Client: My target is a DUF2622 domain-containing protein from Pseudomonadota.

Target sequence: MANFTVRVELHNASSNDYENLHERMEAADFSRTITTTSGEVYHLPNAEYSYSGNKTIEYVRDLARDTAKRVKPNPAILVTKSDGTRRWSGLDED

Starting nanobody, numbered sequentially: QVQLVESGGGLVQVGGSLRLSCVVSGSVSDIIFIGWYRQAPGKRREMVADILSSGLTGYAGSVKGRFTISRDNAKKTSYLQMNNVKPEDTGVYYCRLLSYDDYWGQGTQVTVSS

Backbone model:
């Protein structure tokens, strides 16, 4: 089980396009939140997502790209595979 | 209207093999992935395997090396080849197709017996 952080940027997009993006990404099993080991839930920065699964980084990249391009063409996608943990500051608690 | 119809389920002995099929009827454009999920009694539905439009595949750790997902685009069919089955593989297997919309089949029962 690996964790991935995914950053998506849409080009020439409205706030409504980003809401559509969030819905599409959630349907593809991307989450806008992170859960600590103690069960606390935090919201990721805008247009960042968490993905958990037994998948390659290339799989996660392709899934994110194909999902986001349903909203706008040529999305910018960056996927980073966690080496075990992530750390954050300033996220809103759910 | 899009429909997913699973077939190939049934009774299989531990260590045996079974092949599930999912036929997609209707017109669907811009498919992101086709996948197989399963649900055992009293458990939540879990991902088993999926295949992206690019051909990249993903597997749950519990089935990797034993199950293989594939597809035949000409027949609009996805296959799940289940080898070396275990009692834990018992459940209802569902086909899922994600495009702009999220489609699910009705499920096919797989029962692994000793």
């Amino acid at each position: 089980m690996a964790n991935f952080t995914v950053r998506v940027e849409l080009h020439n997009a409205s706030s409504n396009d980003y809401e559509n993006l969030h819905e599409r990404m959630e349907a593809a099993d991307f989450s806008r939140t992170i859960t600590t080991t103690s069960g606390e839930v935090y919201h990721l920065p805008n247009a960042e997502y968490s993905y958990s699964g037994n998948k390659t980084i290339e799989y996660v990249r392709d899934l994110a790209r194909d999902t986001a391009k349903r909203v706008k063409p040529n999305p910018a996608i960056l996927v980073t595979k966690s080496d075990g943990t992530r750390r954050w500051s300033g996220l809103d608690e759910d | 209207q899009v429909q997913l119809v699973e077939s190939g389920g049934g009774l299989v002995q531990v260590g045996g093999s079974l092949r599930l099929s999912c036929v997609v009827s209707g017109s669907v454009s811009d498919i992101i992935f086709i996948g197989w999920y399963r649900q055992a009694p009293g458990k939540r539905r879990e991902m088993v395997a999926d295949i992206l439009s690019s051909g990249l595949t993903g597997y749950a750790g519990s089935v990797k090396g034993r199950f293989t997902i594939s597809r035949d685009n000409a027949k609009k069919t996805s296959y799940l080849q289940m080898n070396n089955v275990k009692p834990e593989d018992t459940g209802v297997y569902y086909c899922r197709l994600l495009s702009y919309d999220d489609y699910w089949g009705q499920g096919t029962q797989v029962t692994v017996s000793s």

Consultant: All structures and binding outcomes here are computer predictions, not measurements.

Client: I'm curious whether L56D leaves the target bound more firmly.

Consultant: No, less firmly, the model predicts. Leu56 in CDR2 rests against the target's Glu58, Tyr59 and Asp62. Aspartate puts a negative charge beside Asp62, which probably repels it, and the binder's Ser54 loses its hydrogen bond to that residue.

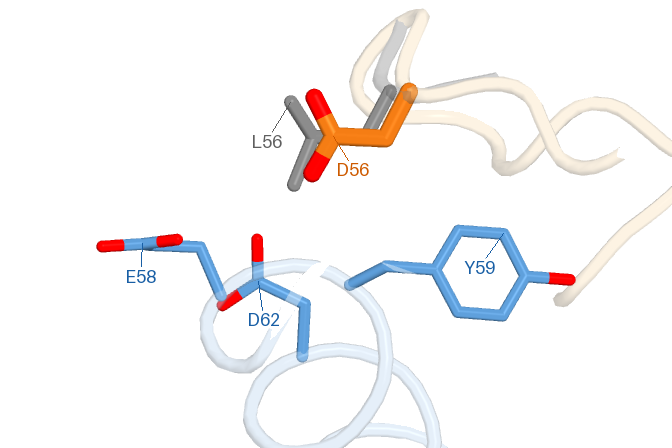
L56D near target Glu58, Tyr59 and Asp62, with the old side chain gray, the new one orange and target residues blue. Each close-up shows one of several predicted models, with close polar atoms joined by dashes; some don't hold up in repeat predictions, and the text doesn't count them.

Client: Is it true that G58Q would leave binding unaffected?

Consultant: No, predicted binding drops sharply. Gly58 in CDR2 just grazes the target's Lys55 and Tyr59, and the mutant has no reliable modelled pose. There may be no room for glutamine.

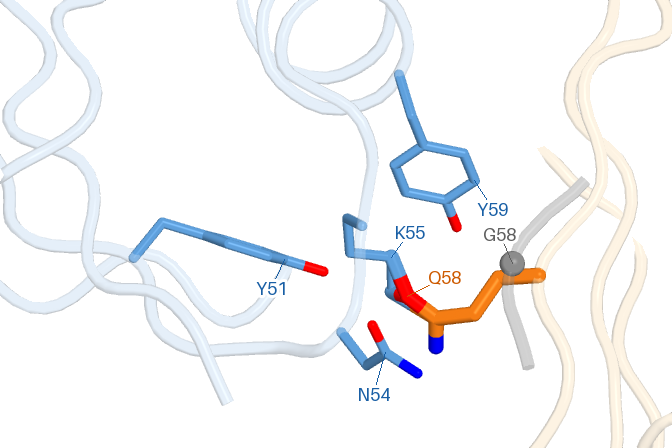
G58Q near target Tyr51, Asn54, Lys55 and Tyr59.

Client: Suppose someone swapped in Y100L and D102S. Would that be an upgrade?

Consultant: Yes, a predicted upgrade, and this mutant becomes the parent. In CDR3, Leu100 keeps tyrosine's side-chain contact and backbone hydrogen bond with target Arg24. Ser102 brushes target Ala27, whereas aspartate had no lasting contact. The binder's Asp101 gains a salt bridge to Arg24, which may help, but neither change can be credited alone.

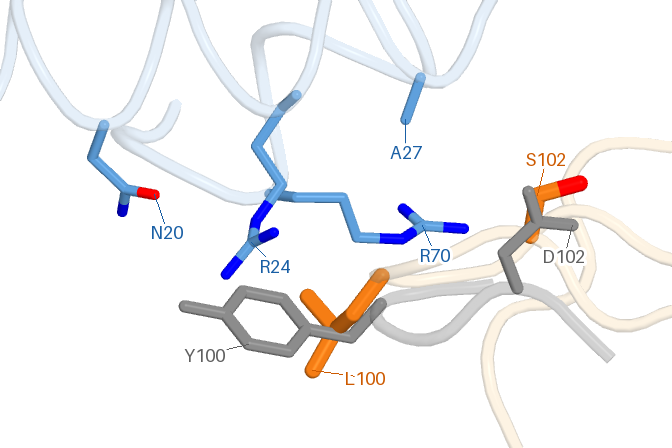
Y100L and D102S near target Asn20, Arg24, Ala27 and Arg70.

Client: Do I32P and Y59K together weaken or strengthen the grip?

Consultant: They weaken the predicted grip greatly, leaving no trustworthy pose. Ile32 in CDR1 lies against the target's Asp66, Thr67 and Arg70, while the backbone of binder Tyr59, in CDR2, bonds to target Asn54. Proline might distort CDR1, though either change could be responsible.

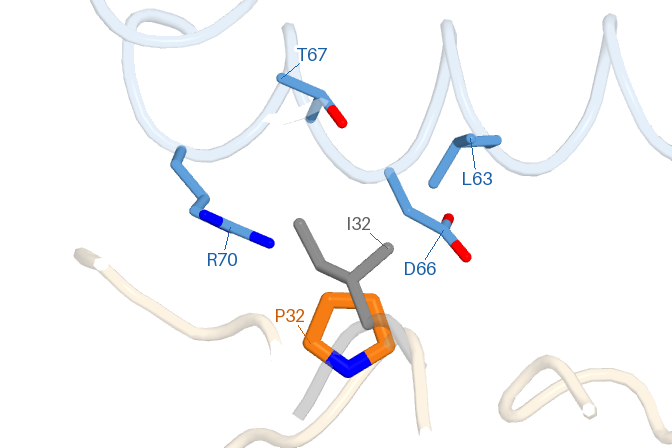
I32P near target Leu63, Asp66, Thr67 and Arg70.

Client: Would D30A with Y59R hold the target more firmly than the parent does?

Consultant: No, just as firmly in the prediction. Asp30 in CDR1 leans on target Arg70 and bonds to it through the backbone; alanine hardly reaches it. Arg59 retains the bond to target Asn54, plausibly because it needs only the backbone.

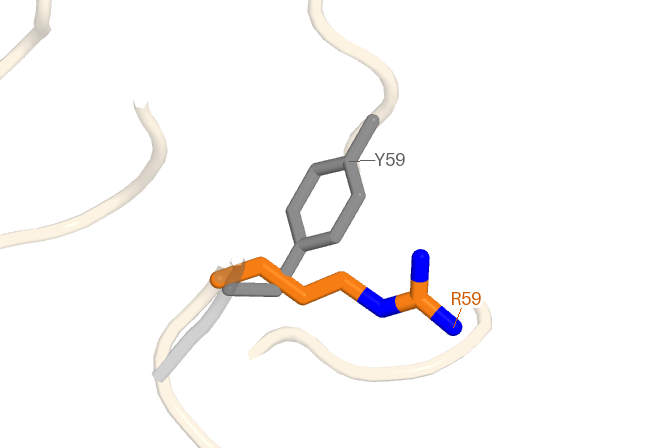
Y59R, with no target residue close enough to be drawn.

Client: Is binding unaffected by S54N and L56S?

Consultant: No, it is expected to drop. Asn54 in CDR2 preserves serine's hydrogen bond to target Asp62, but Ser56 only skims the helix where leucine covered Glu58 and Tyr59. Losing that nonpolar cover is the likelier cause.

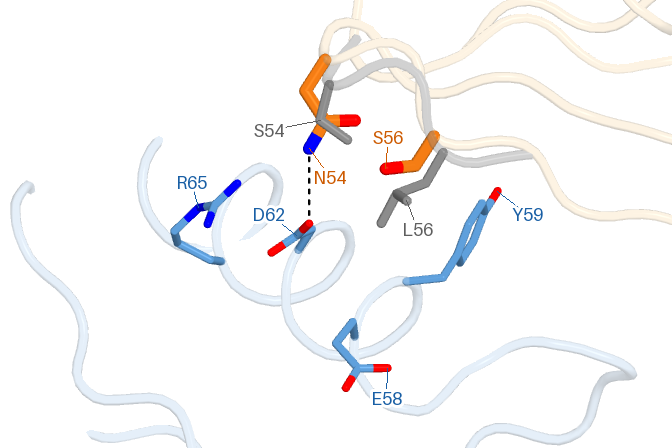
L56S and S54N near target Glu58, Tyr59, Asp62 and Arg65.

Client: Would L56D be an upgrade on the current parent?

Consultant: No, a predicted downgrade again. Leucine's contacts with target Glu58 and Tyr59 give way to a like charge beside Asp62, and the binder's Ser54 loses its hydrogen bond. The altered CDR3 does not rescue it.

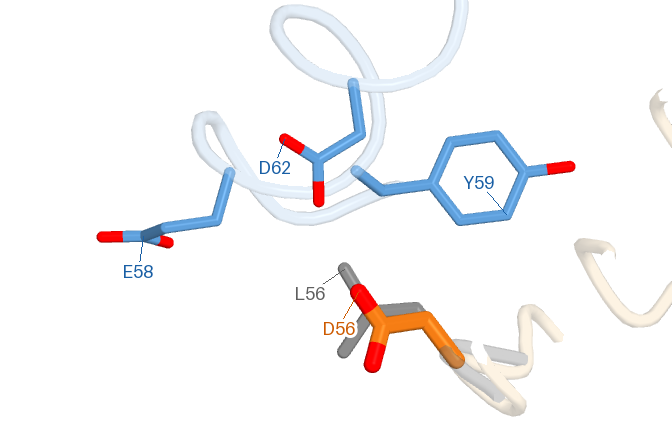
L56D on this parent, near target Glu58, Tyr59 and Asp62.

Client: Could you advise whether F33R weakens or strengthens the grip?

Consultant: It strengthens the predicted grip greatly, making this mutant the parent. Phe33 in CDR1 sat against target Leu63; arginine instead forms a salt bridge with Asp29 in a target loop. The binder's Ser29 also gains a hydrogen bond to target Arg70. These gains apparently outweigh Arg33's proximity to the positive target Lys55 and the loss of binder Arg96's bond to the backbone of target Ala27.

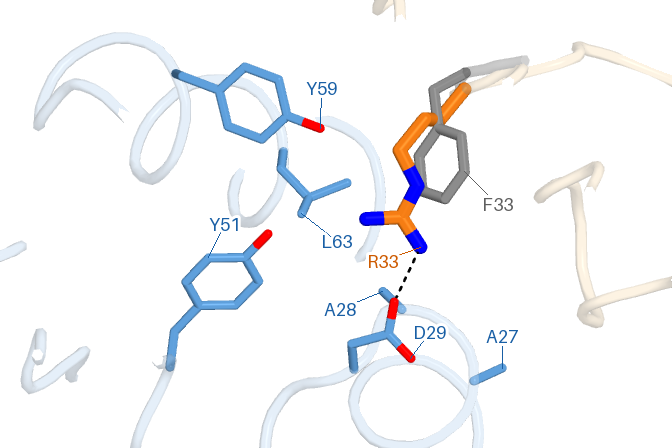
F33R near target Ala28, Asp29, Tyr59 and Leu63.

Client: Do I32V and T57I make binding firmer?

Consultant: No, it is modelled as just as firm. Valine, also branched and nonpolar, keeps isoleucine's contacts with target Asp66 and Arg70. Position 57 in CDR2 only grazes target Tyr59 with either side chain. The binder's Ser54 settles against Asp62 without evident benefit.

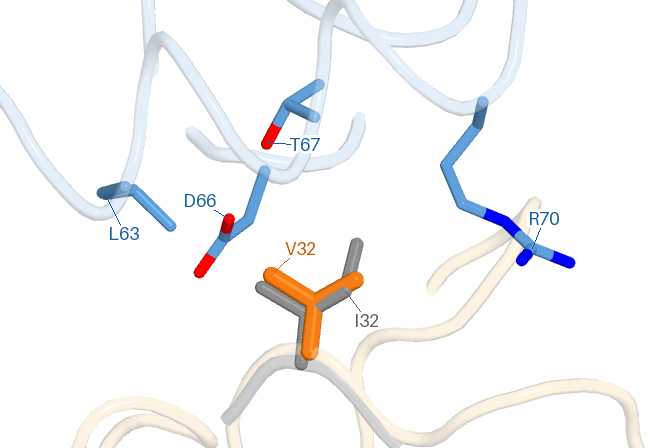
I32V near target Leu63, Asp66, Thr67 and Arg70.

Client: Is it true that L52I plus R96K leaves binding unaffected?

Consultant: No, predicted binding falls. Ile52 in CDR2 keeps leucine's contacts with target Tyr59, Asp62 and Leu63. Lys96 in CDR3, however, loses arginine's salt bridge to target Asp29, and the binder's Asp101 loses its bridge to Arg24. I suspect the lysine, which has the charge but lacks arginine's reach and forked tip.

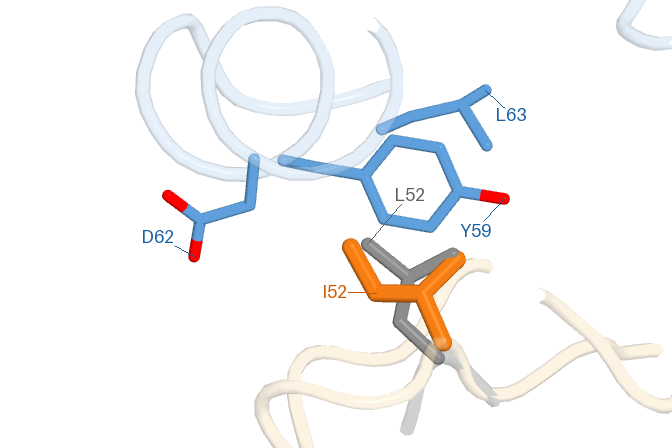
L52I near target Tyr59, Asp62 and Leu63.

Client: Suppose we tried Y59L and D101Y. An upgrade?

Consultant: No, more of a wash, as modelled. Binder position 59 loses its backbone bond to target Asn54, and Tyr101 trades the Arg24 salt bridge for a glancing touch. Leu100 also leaves target Arg70. The contacts don't explain why this costs so little.

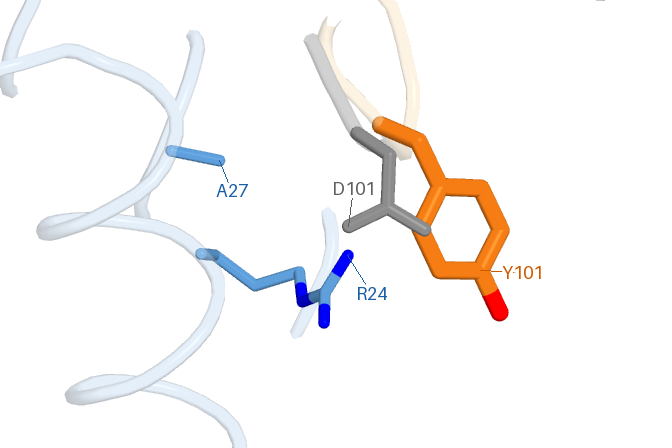
D101Y near target Arg24 and Ala27.

Client: Does L98F weaken or strengthen the grip?

Consultant: It weakens the computed grip greatly. Leu98 in CDR3 nestles against target Ala27 and Ala28, while phenylalanine makes only faint contact with Ala27 and Asp29. The binder loses Arg96's salt bridge and the hydrogen bonds from Ser29 and Leu100, and new contacts by Arg33 and Leu100 don't compensate. The ring is probably too bulky for this snug spot.

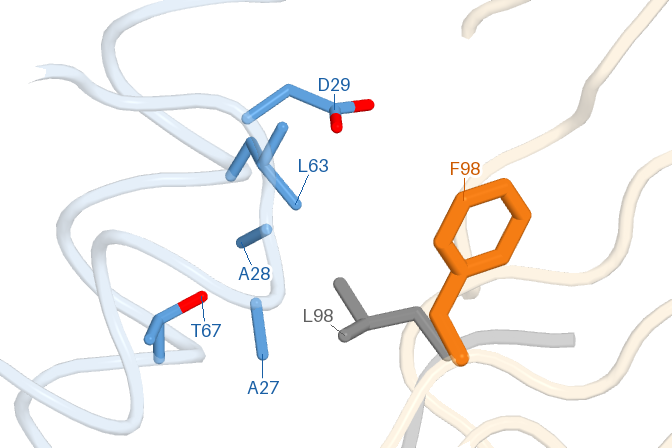
L98F near target Ala27, Ala28, Asp29 and Leu63.

Client: I'm curious whether L52I with S54G binds more firmly.

Consultant: No, about as firmly, by prediction. Ile52 keeps target Tyr59 but lets go of Asp62 and Leu63, and Gly54 loses serine's hydrogen bond to Asp62. That bond seems dispensable. The tolerance of isoleucine here also points to R96K as the earlier problem.

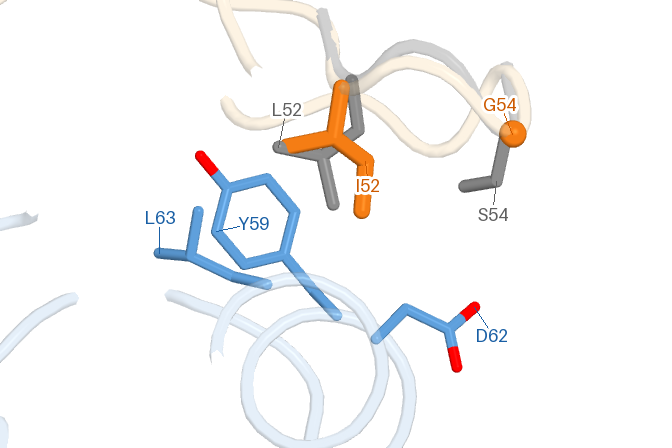
L52I and S54G near target Tyr59, Asp62 and Leu63.

Client: Would S53R and D101I leave binding unaffected?

Consultant: Yes, essentially unaffected in the model. In CDR2, Arg53 turns serine's hydrogen bond with target Asp66 into a salt bridge, but approaches the positive Lys69. Ile101 gives up the Arg24 bridge, while binder Ser102 gains a bond to target Ala27's backbone. Gains and losses may cancel.

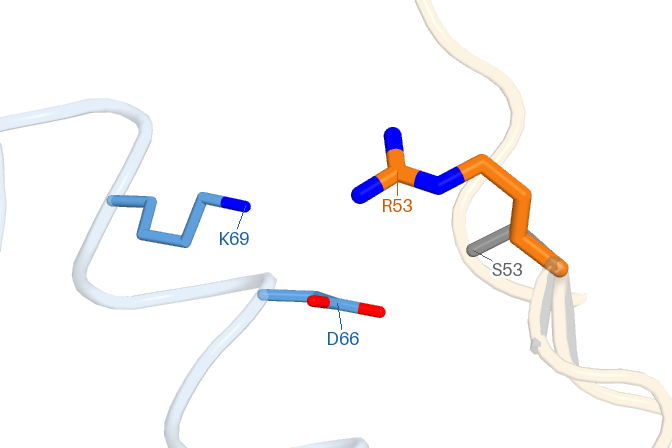
S53R near target Asp66 and Lys69.

Client: Would swapping in S29K and R96H be an upgrade?

Consultant: No, a predicted downgrade. Lys29 in CDR1 loses serine's hydrogen bond to target Arg70, and the shorter, mostly neutral His96 loses the bridge to target Asp29. Binder Asp101's bridge goes too. The result fits a need for Arg96, though both changes could contribute.

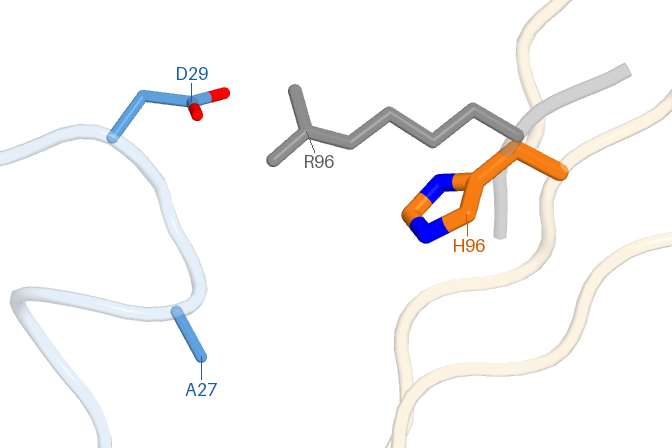
R96H near target Ala27 and Asp29.

Client: Do R33W and D50I weaken or strengthen the grip?

Consultant: They weaken it severely in the prediction, and no dependable pose emerges. In the parent, Arg33 pairs with target Asp29, while Asp50 in CDR2 pairs with target Lys55 and hydrogen-bonds to target Tyr59. Uncharged replacements cannot make either salt bridge, but I can't divide the blame.

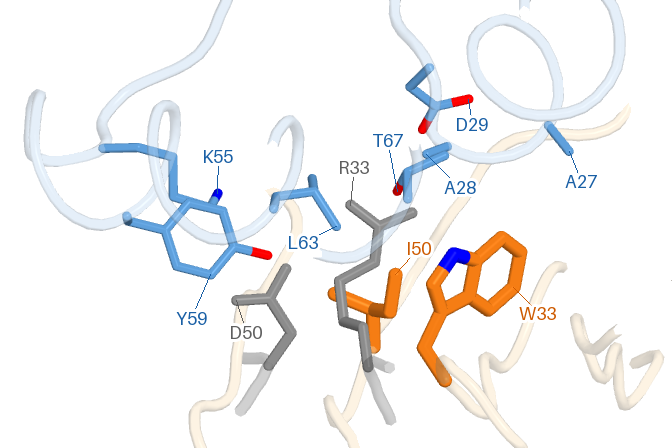
R33W and D50I near target Asp29, Lys55, Tyr59 and Leu63.

Client: Does S53R with L100Y hold the target more firmly?

Consultant: No, the computed hold is about the same. Arg53 again bridges to target Asp66 near Lys69. Tyr100 keeps leucine's backbone bond to Arg24 and contact with Arg70, while adding a hydrogen bond to target Asn20 and side-chain contact with Arg24. Extra contacts need not bring a gain.

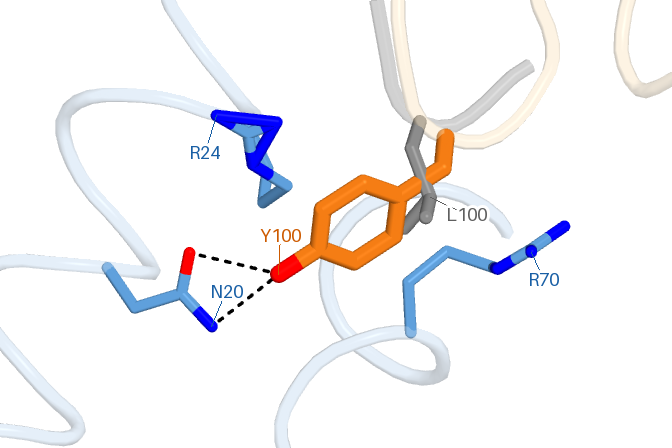
L100Y near target Asn20, Arg24 and Arg70.

Client: Is it true that R33H and R96S leave binding unaffected?

Consultant: No, predicted binding drops steeply, with no credible pose. Both arginines form salt bridges to target Asp29 in the parent, and histidine and serine are probably too short and too weakly charged to stand in.

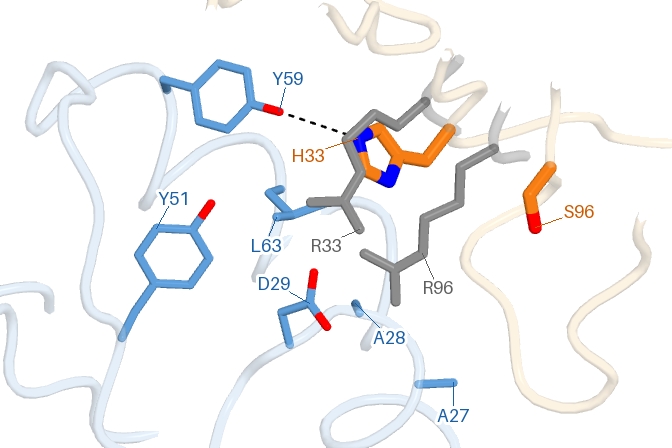
R33H and R96S near target Ala27, Ala28, Asp29 and Tyr51.

Client: Suppose we combined R33Y and L100Y. Would that be an upgrade?

Consultant: No, a downgrade in the model. Tyr33 rests on target Leu63, as phenylalanine did, forfeiting the Asp29 bridge, and binder Ser29 loses its bond to Arg70. Tyr100 keeps leucine's contacts and leans on Arg24. Since L100Y was tolerated alongside S53R, losing Arg33 is the likelier cause.

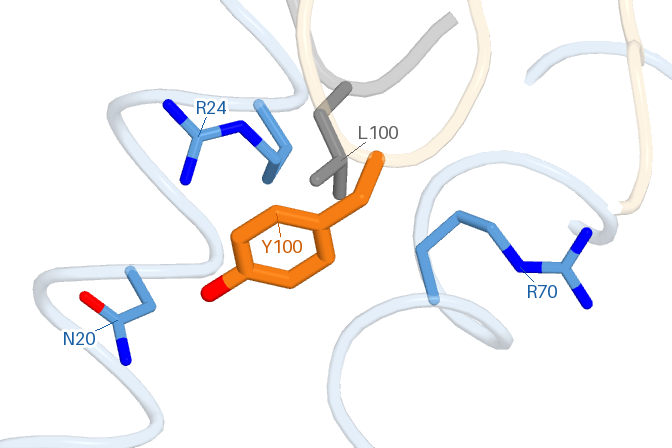
L100Y near target Asn20, Arg24 and Arg70.

Client: Which design is best overall?

Consultant: The one carrying F33R, Y100L and D102S. It is predicted to bind far better than the starting nanobody, with a confidently modelled interface.

Final sequence: QVQLVESGGGLVQVGGSLRLSCVVSGSVSDIIRIGWYRQAPGKRREMVADILSSGLTGYAGSVKGRFTISRDNAKKTSYLQMNNVKPEDTGVYYCRLLSLDSYWGQGTQVTVSS

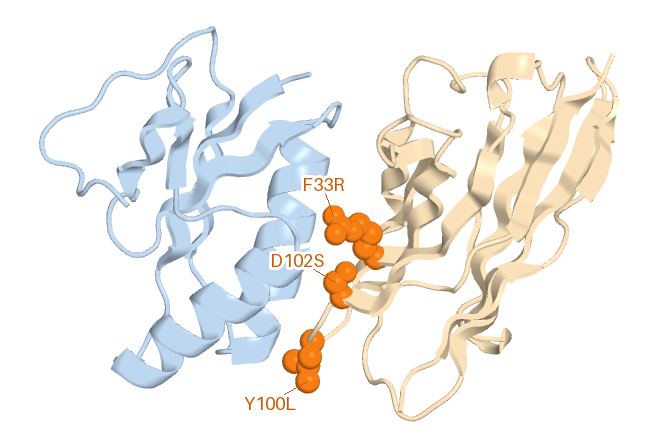
The final complex, with the target pale blue, the binder pale orange and side chains that differ from the start as orange spheres.

Client: What does this target want from a binder?

Consultant: The predictions favor arginines at binder positions 33 and 96, both paired with target Asp29. They also favor Leu98 against target Ala27 and Ala28, Leu56 over the helix bearing Glu58 and Tyr59, and glycine at 58. Asp50, facing target Lys55, is worth keeping, though it was never changed alone.

There appears to be more freedom elsewhere: isoleucine or valine at 32, leucine or isoleucine at 52, leucine or tyrosine at 100, and varied side chains at 53, 54, 59 and 101.

The predictions argue against a negative charge at 56, a bulky ring at 98, glutamine at 58 and replacing either key arginine. Proline at 32 is also suspect.